# Mutating a minibinder against a bacterial ArsR-family transcriptional regulator

The target, an ArsR-family transcriptional regulator: MAASAQARLTRQSPKAAMVFAALGDPTRLALVVRLSDGSRCSIAQLSDGQPLTRQAISKHLRVLEDAHVVRSERAGRENLYVLDPKPIEDLRGYIELVSRQWDAALSRLKFFVEE

The starting minibinder: SSSEIESLIEYMRRLMRRMQRRVLRDEDSSIKALIALAASIAAINKLIKALASGDGDSFSELESAVRFVEKPAKIIKEAAEEKS

Structure prediction before any mutation:
């Protein structure tokens, strides 16, 4: 282990940005949460309970796949989507570190929205 | 107004604090809890970027961020209730 955990977390910031951008949407958050128990779902199954077309769901899944948050596997004539927890688990320390510092971030927001 | 903005910021702090507390527990450090915290971080990052750009209404941007963060907070709360 040549680098400290802090140094490793710093080098992962661009990857973290991709994961954050992928999860920063209400539809994509719902999709990822639904897959978080290990379920393998087709687009048809993921479209159930969503007010969006299958085409719109497919576009969101491409964003998640590009961020490596989900994977697809062929099952007959359909693709099944599954959560890949590795990008999120690899960033656990970074996520926990940043969440502990949110108080300072929100205090800076007061500065932006006050005088 | 300044009072309304401060109230929204304080509300967001309470939501984030509850999520952080649950994630630090062994049972609440699941992948679902990490997803919820990551989504909340994304919302704060988006808010900071919007305010730095100067294009939007600060109250509206803050309100939008709070409305989004309520979703991950609810996810974590419901998951904890199902375990009990």
């Amino acid at each position: 282990m040549a680098a400290s955990a802090q140094a490793r977390l710093t080098r992962q910031s661009p990857k973290a940005a991709m994961v954050f951008a992928a999860l920063g949407d209400p539809t994509r958050l719902a999709l990822v949460v639904r897959l978080s128990d290990g379920s393998r779902c087709s687009i048809a199954q993921l479209s159930d309970g969503q007010p969006l077309t299958r085409q719109a769901i497919s576009k969101h899944l491409r964003v998640l796949e590009d961020a490596h948050v989900v994977r697809s596997e062929r099952a007959g004539r359909e693709n099944l989507y599954v959560l890949d927890p590795k990008p999120i688990e690899d960033l656990r320390g970074y996520i926990e570190l940043v969440s502990r510092q949110w108080d300072a971030a929100l205090s800076r927001l007061k500065f932006f929205v006050e005088e | 107004s300044s009072s309304e903005i401060e109230s929204l910021i304080e509300y967001m702090r309470r939501l984030m604090r509850r999520m952080q507390r649950r994630v630090l527990r062994d049972e609440d450090s699941s992948i679902k809890a990490l997803i919820a915290l990551a989504a909340s971080i994304a919302a704060i990052n988006k808010l900071i970027k919007a305010l730095a750009s100067g294009d939007g209404d600060s109250f509206s941007e803050l309100e939008s961020a709070v409305r989004f963060v309520e979703k991950p907070a609810k996810i974590i709360k419901e998951a904890a209730e199902e375990k009990s």

All structures and binding effects described here are inferred by computation, not observed in experiments.

## Round 1: p.Leu34Met and p.Ala38Leu

Both mutations lie in the binder's second helix, where Leu34 rests against the target's Ile88, Arg92 and Ile95, and Ala38 against its Phe20. The modelled interaction gets weaker, so the starting design remains the reference.

Met34 trades the target's Ile95 for Glu89, while Leu38 spreads to Leu23, Ile88, Leu91 and Ile95. The larger side chain may crowd its neighbours, since the binder's Ile41 loses Ile95, though either mutation could be responsible.

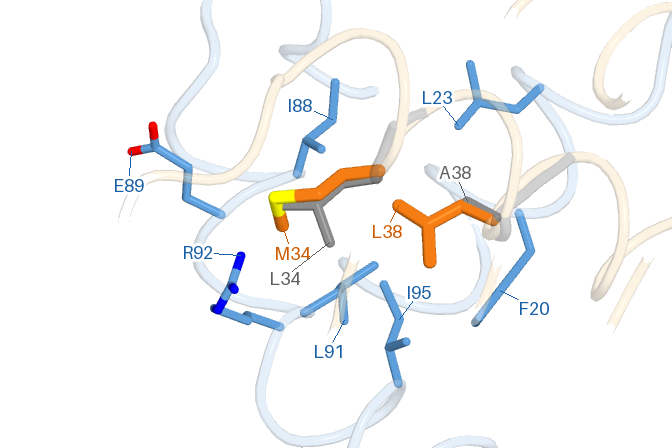
The p.Leu34Met and p.Ala38Leu sites near target Phe20, Ile88, Arg92 and Ile95, with old side chains gray, new ones orange and target residues blue. Throughout, dashed lines are the polar contacts of just the one model drawn; the description keeps to bonds found in a majority of the models.

## Round 2: p.Ile5Glu and p.Ile31Ala

Ile5, in the binder's first helix, touches the target's Val113; Ile31, in the second, meets its Pro85 and Ile88. Predicted binding is much weaker, and the reference stands.

The binder can no longer be placed reliably, so its new contacts are unknown. Charging one hydrophobic residue and truncating another plausibly loosens both ends of the interface.

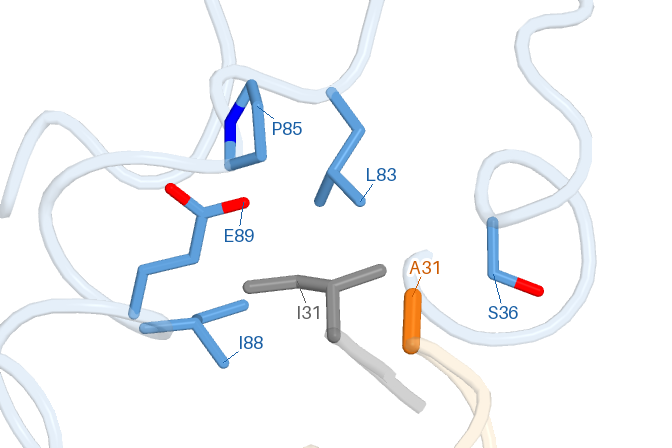
The p.Ile31Ala site with target Leu83, Pro85 and Ile88.

## Round 3: p.Arg13Asn and p.Leu34Lys

The binder's first-helix Arg13 forms a salt bridge with target Asp103, hydrogen-bonds to Ser107 and lies against Trp102 and Leu106. Binder Leu34 covers the target's Ile88, Arg92 and Ile95. This pair comes out far behind in the prediction and is dropped.

Asn13 hydrogen-bonds to Trp102 and keeps Leu106, but the salt bridge is gone. Lys34 gives up hydrophobic packing and brings a positive charge close to Arg92. Both changes look electrostatically costly.

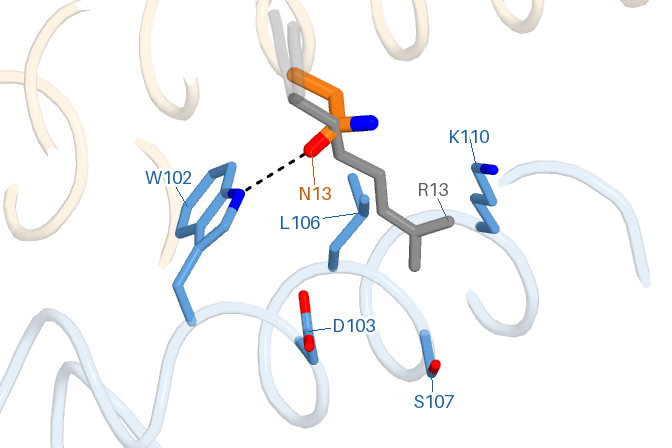
The p.Arg13Asn site with target Trp102, Asp103, Leu106 and Ser107.

## Round 4: p.Met12Tyr and p.Lys71Tyr

Met12 in the binder's first helix contacts the target's Leu106, and Lys71 in the third contacts its Pro26. Together the mutations are predicted to be very harmful, and neither is kept.

Tyr12 finds no lasting partner, and Tyr71 shifts to the target's Leu29. Rigid rings may fit poorly where flexible chains lay, but the contacts hardly explain so large a loss.

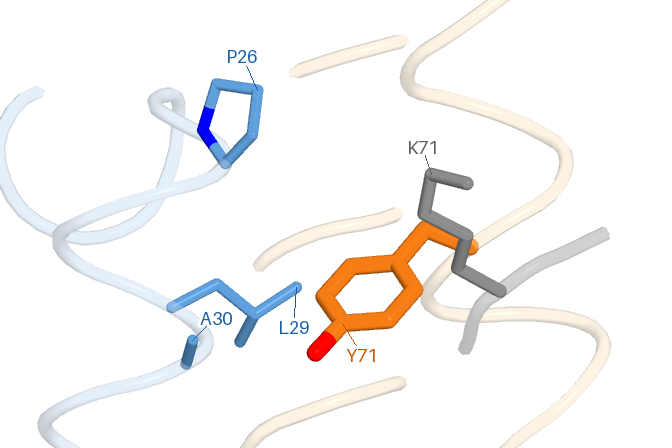
The p.Lys71Tyr site with target Pro26, Leu29 and Ala30.

## Round 5: p.Gln20Lys and p.Ile44Val

The binder's first-helix Gln20 only grazes target Ser99, Arg100 and Trp102, while its second-helix Ile44 has no consistent partner. Predicted binding is essentially unchanged, leaving the reference in place.

Lys20 settles against Ser99 and Trp102, and Val44 reaches the target's Leu106. Other contacts fade, including that of binder Ile41 with target Val98, so gains and losses may cancel.

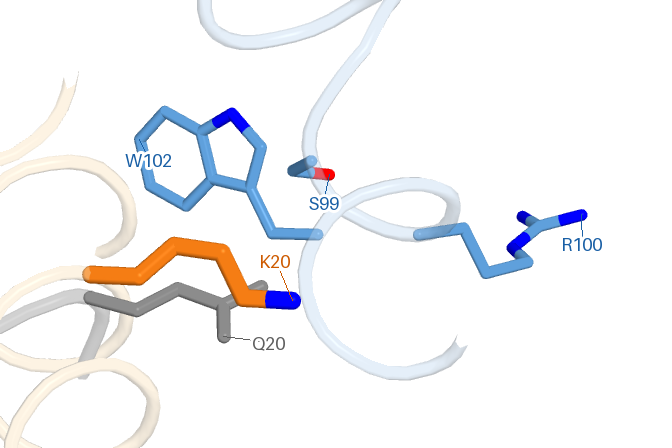
The p.Gln20Lys site with target Ser99, Arg100 and Trp102.

## Round 6: p.Ile48Phe and p.Phe68Trp

Ile48 in the binder's second helix touches target Leu109. Phe68 in the third lies over the target's Gly24, Asp25 and Pro26. The variant comes out behind in the prediction and is set aside.

Both rings reach further: Phe48 adds the target's Trp102, Ala105 and Leu106, and Trp68 adds Leu29. However, the binder's Met16 loses Trp102 and its Leu47 loses Leu109. The extra bulk may displace existing packing.

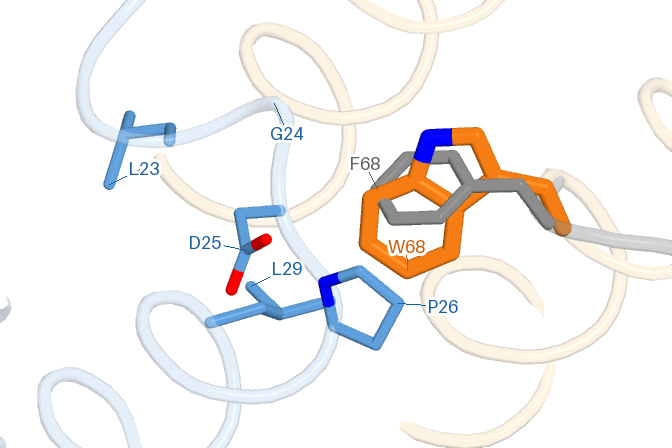
The p.Phe68Trp site with target Gly24, Asp25, Pro26 and Leu29.

## Round 7: p.Ile9His and p.Ala42Pro

The binder's first-helix Ile9 leans on target Lys110, and its second-helix Ala42 on target Phe20. The modelled interaction gets far weaker, so the reference holds.

No dependable bound arrangement emerges. Proline lacks the backbone amide hydrogen that a helix needs and may distort the second helix, while histidine is a polar substitute for isoleucine. Either could be to blame.

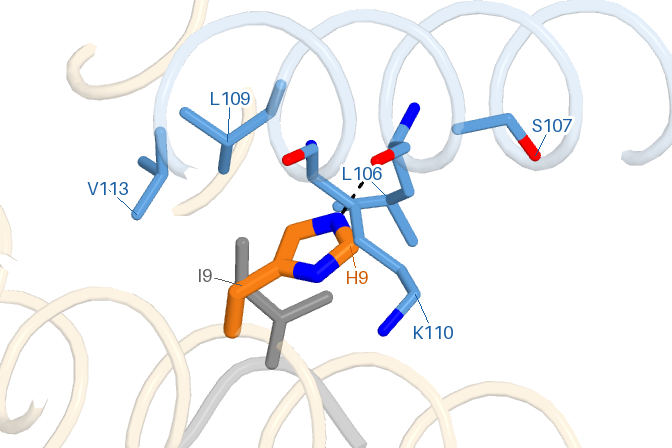
The p.Ile9His site with target Leu106, Leu109 and Lys110.

## Round 8: p.Glu6Ala and p.Asn45Leu

Glu6, in the binder's first helix, forms a salt bridge with target Lys110 but also sits near the like-charged Glu114. Asn45, in the second, has no persistent contact. Predicted binding is stronger, and this variant becomes the reference.

Ala6 rests against Glu114, and the binder's Glu10 now engages Lys110. Leu45 reaches the target's Val98. Relief of charge repulsion and added hydrophobic packing could both contribute, in shares this round cannot separate.

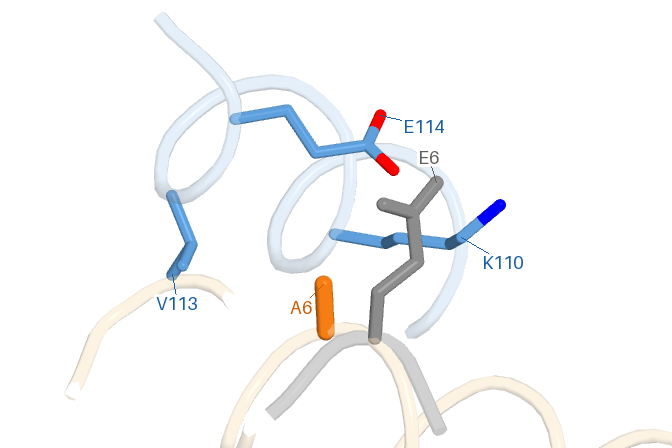
The p.Glu6Ala site with target Lys110, Val113 and Glu114.

## Round 9: p.Ile41Val and p.Lys46Glu

In the binder's second helix, Ile41 contacts target Phe20, Ile95 and Val98, and Lys46 hydrogen-bonds to the backbone of target Gly24. The pair is predicted to be harmful and is not carried forward.

Val41 retains only Phe20, and Glu46 disengages. Glutamate cannot donate a hydrogen bond to a backbone carbonyl as lysine can, which may explain the loss, along with the missing Ile95 contact.

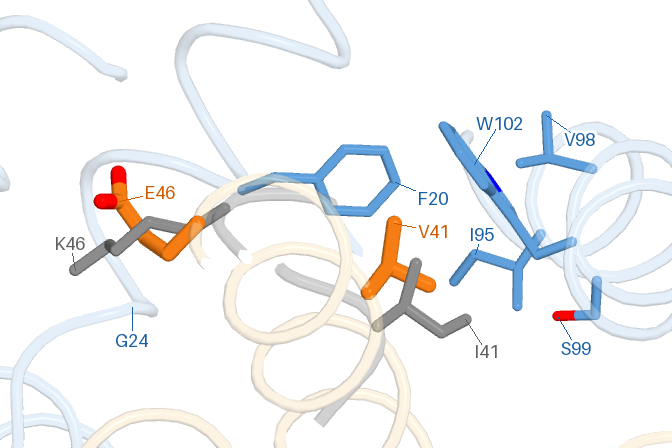
The p.Ile41Val and p.Lys46Glu sites with target Phe20, Gly24, Ile95 and Val98.

## Round 10: p.Arg17Val and p.Ile31Phe

In the current reference, the binder's first-helix Arg17 makes a salt bridge with target Asp103, and Ile31 nestles among the target's Ser36, Pro85, Ile88 and Glu89. Predicted binding is much weaker, and both mutations are discarded.

Val17 scarcely reaches Asp103. Phe31 keeps its partners and adds target Leu83. The lost charge pair is a likely cost, though the ring may also be too bulky for its site.

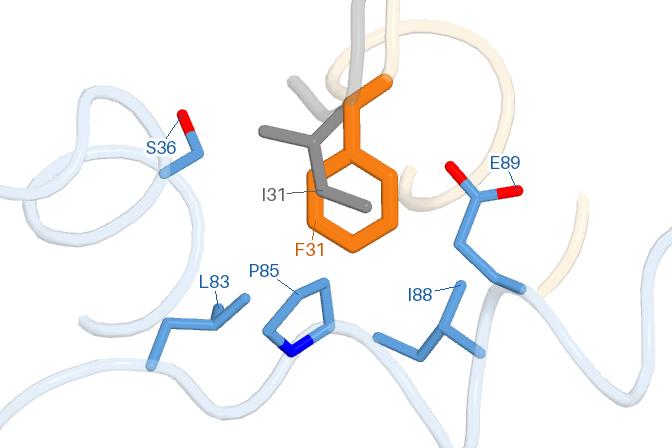
The p.Ile31Phe site with target Ser36, Leu83, Pro85, Ile88 and Glu89.

## Round 11: p.Gln20Lys and p.Gly56Pro

The binder's Gln20 now touches and hydrogen-bonds to target Trp102, whereas Gly56, in a binder loop, has no regular partner. These mutations are predicted to be harmless but no help, and the reference stays.

Lys20 moves to the target's Arg100, and Pro56 remains unengaged. Lysine at position 20 has again accompanied a neutral result, suggesting a tolerant site.

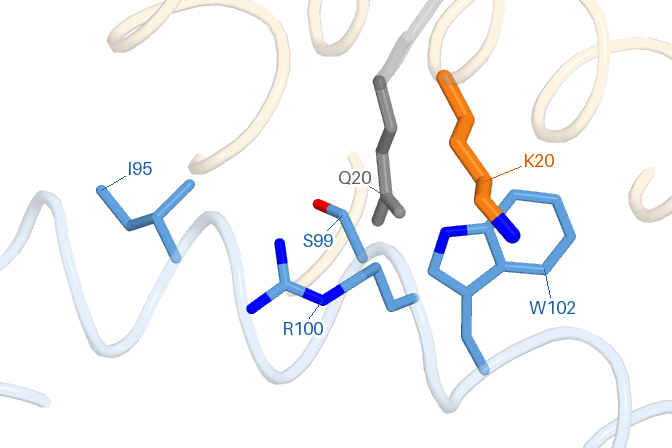
The p.Gln20Lys site with target Ser99, Arg100 and Trp102.

## Round 12: p.Glu10Arg and p.Leu45Ala

Glu10, in the binder's first helix, forms a salt bridge with target Lys110, and binder Leu45 touches target Val98. In the prediction, the variant comes out far behind the reference and is dropped.

Arg10 gains a salt bridge to the target's Glu114 but places its positive charge beside Lys110. Ala45 loses touch with the target. This fits a useful role for leucine in round 8, although the charge reversal prevents a clean test.

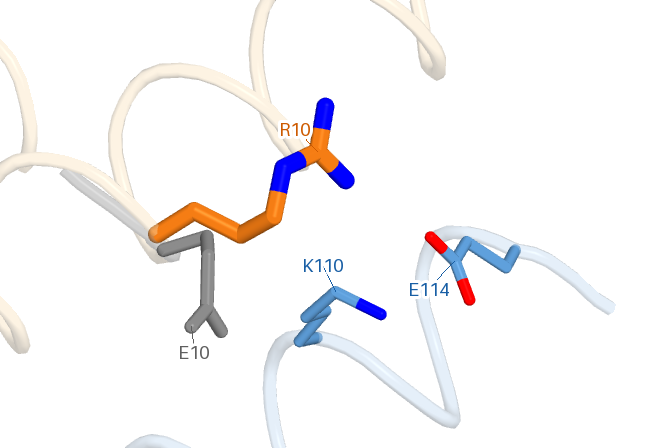
The p.Glu10Arg site with target Lys110 and Glu114.

## Round 13: p.Met16Phe and p.Ile31Leu

The binder's first-helix Met16 lies against target Trp102, and Ile31 against target Ser36, Pro85, Ile88 and Glu89. The modelled interaction gets weaker, and the reference is retained.

Phe16 adds the target's Ser99, but binder Gln20 loses its hold on Trp102. Leu31 exchanges Ser36 for Leu83. Alanine, phenylalanine and leucine at position 31 have all appeared in poorer variants, hinting that isoleucine's shape matters, though each came with another mutation.

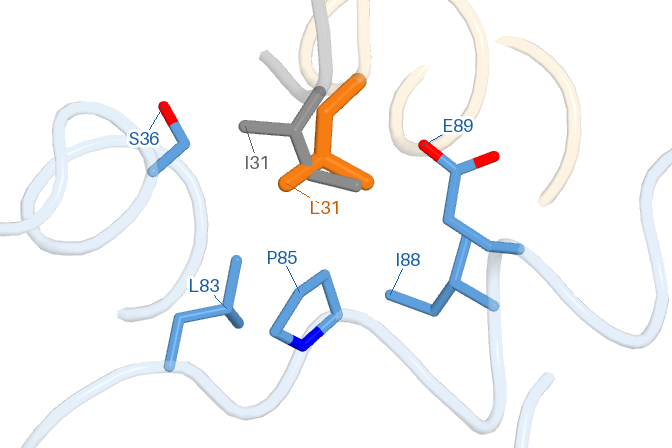
The p.Ile31Leu site with target Ser36, Leu83, Pro85 and Ile88.

## Round 14: p.Ile41Thr and p.Ala42Gly

These second-helix neighbours in the binder both touch target Phe20, and Ile41 also meets Ile95 and Val98. The combination is predicted to be helpful and becomes the reference.

Thr41 keeps Phe20 and, unlike valine in round 9, Ile95. Gly42 only brushes Phe20. Further away, binder Val23 gains a backbone hydrogen bond with target Arg92 as binder Ser29 loses one, and binder Leu24 moves onto Arg92 and Glu96. Smaller residues may let the binder seat differently, but the local contacts alone do not explain the gain.

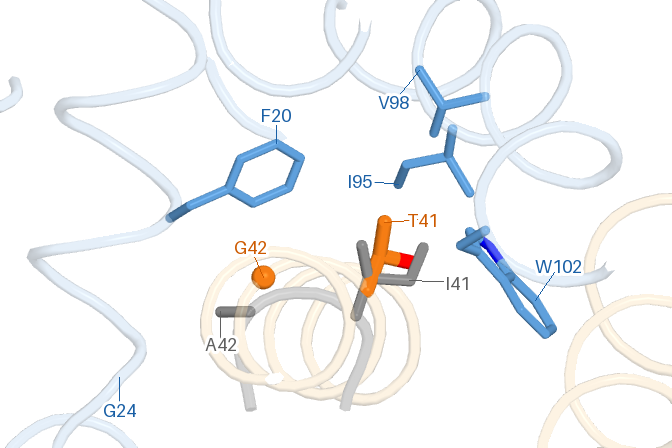
The p.Ile41Thr and p.Ala42Gly sites with target Phe20, Ile95 and Val98.

## Round 15: p.Arg17Asn and p.Met19Leu

In the binder's first helix, Arg17 pairs with target Asp103, while Met19 makes no sustained contact. Predicted binding is weaker, so neither mutation is adopted.

Asn17 touches the target's Trp102 and hydrogen-bonds to Asp103; Leu19 stays out of the interface. As in round 10, losing the salt bridge seems costly, and a neutral hydrogen bond apparently does not replace it.

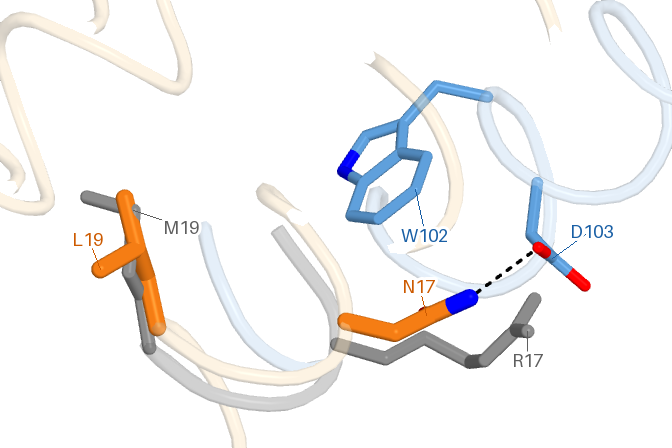
The p.Arg17Asn and p.Met19Leu mutations, shown with target Trp102 and Asp103.

## Round 16: p.Lys49Tyr and p.Phe68Leu

The binder's second-helix Lys49 touches target Thr10, and Phe68 spans target Gly24, Asp25, Pro26 and Leu29. The modelled interaction gets much weaker, leaving the reference unchanged.

Tyr49 finds no stable partner, and Leu68 holds only Pro26. Taken with round 6, this suggests that phenylalanine is well sized for the surface, although neither round isolates it.

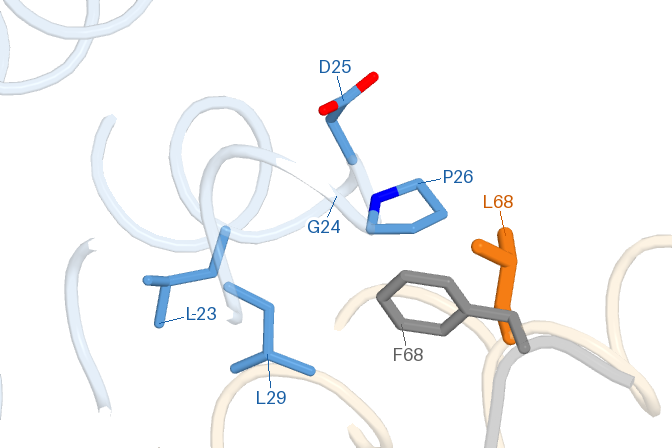
The p.Phe68Leu site with target Gly24, Asp25, Pro26 and Leu29.

## Round 17: p.Ser29Ala and p.Ala52Glu

Ser29, in a binder loop, hydrogen-bonds to target Arg92, and Ala52, in the second helix, skims target Gln6. The variant comes out level in the prediction, and the reference is kept.

Ala29 has only a faint contact with Arg92, as does Glu52 with the target's Ala105 and Arg108. The serine's bond seems dispensable, perhaps because the nearby binder backbone also holds Arg92.

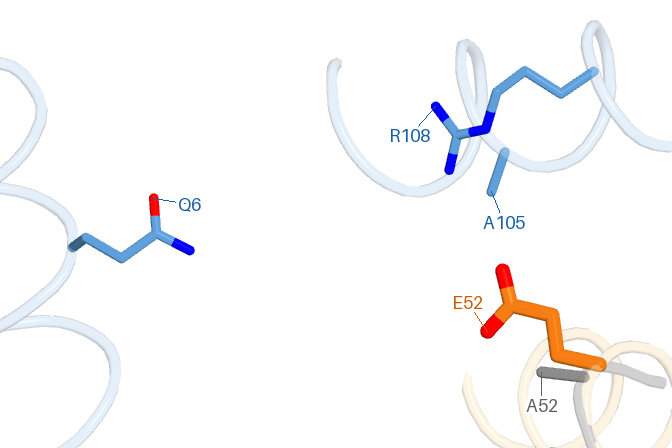
The p.Ala52Glu site with target Gln6, Ala105 and Arg108.

## Round 18: p.Leu51Arg and p.Pro72Glu

The binder's second-helix Leu51 meets target Leu109, and its third-helix Pro72 meets target Leu29. These mutations are predicted to be very harmful and are left out.

Arg51 still touches Leu109, but Glu72 all but leaves Leu29, and the binder's Lys32 and Ile75 both lose target Val33. Charged groups probably suit these hydrophobic surfaces poorly.

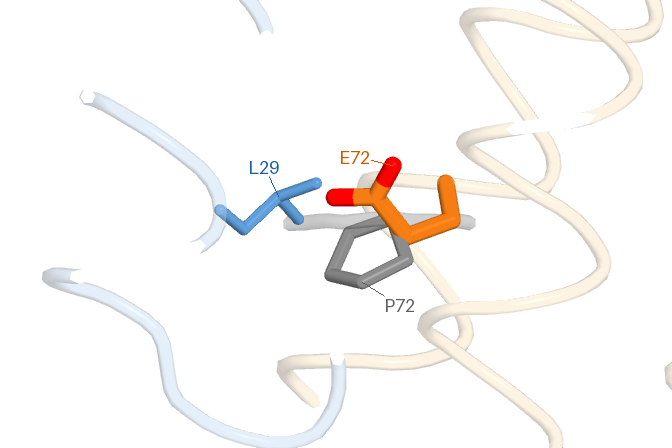
The p.Pro72Glu site with target Leu29.

## The final design

The best design overall is the reference from round 14, carrying p.Glu6Ala, p.Ile41Thr, p.Ala42Gly and p.Asn45Leu. Its predicted binding is much stronger than that of the starting design, and its interface is modelled with confidence.

Final sequence: SSSEIASLIEYMRRLMRRMQRRVLRDEDSSIKALIALAASTGAILKLIKALASGDGDSFSELESAVRFVEKPAKIIKEAAEEKS

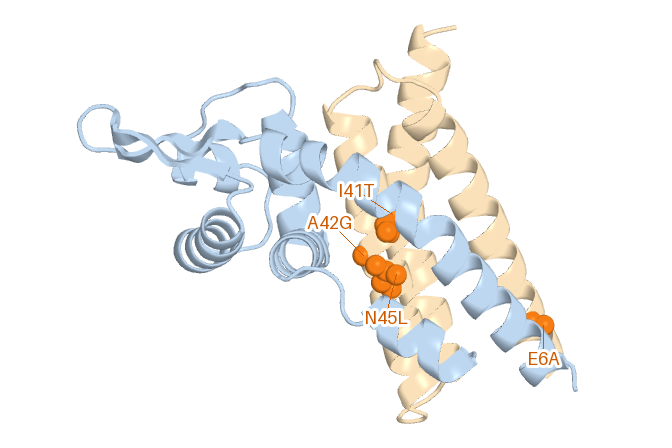
The whole final complex, with the target pale blue, the binder pale orange and side chains that differ from the start as orange spheres.

## What this target wants from a binder

Because mutations came in pairs, preferences at single positions remain inferences. The predictions favor a largely hydrophobic interface of moderately sized side chains. Binder Ile31, Leu34 and Ile35 surround target Ile88. Binder Ile44, Leu45 and Ile48 gather at target Trp102, with Leu45 also reaching Phe20. Binder Ile5, Ile9 and Leu51 cover the target's helical face from Leu106 to Val113, and Phe68 and Pro72 cover the patch around target Leu29. Opposite target Phe20, the small binder pair Thr41 and Gly42 is favored.

Among polar contacts, the predictions favor arginines at binder positions 13 and 17 facing target Asp103, glutamate at 10 near target Lys110, and an uncharged residue at 6 beside target Glu114. The binder's backbone at Val23, Leu24 and Asp26 holds target Arg92, while binder positions 20, 29 and 52 appear tolerant.

The predictions disfavor like charges near target Arg92 or Lys110, charged residues on the hydrophobic patches, and proline at binder position 42. They also discourage adding bulk merely to touch more of the target: larger residues at binder positions 16, 31, 38, 48 and 68 all reach further, yet each belongs to a variant with weaker predicted binding.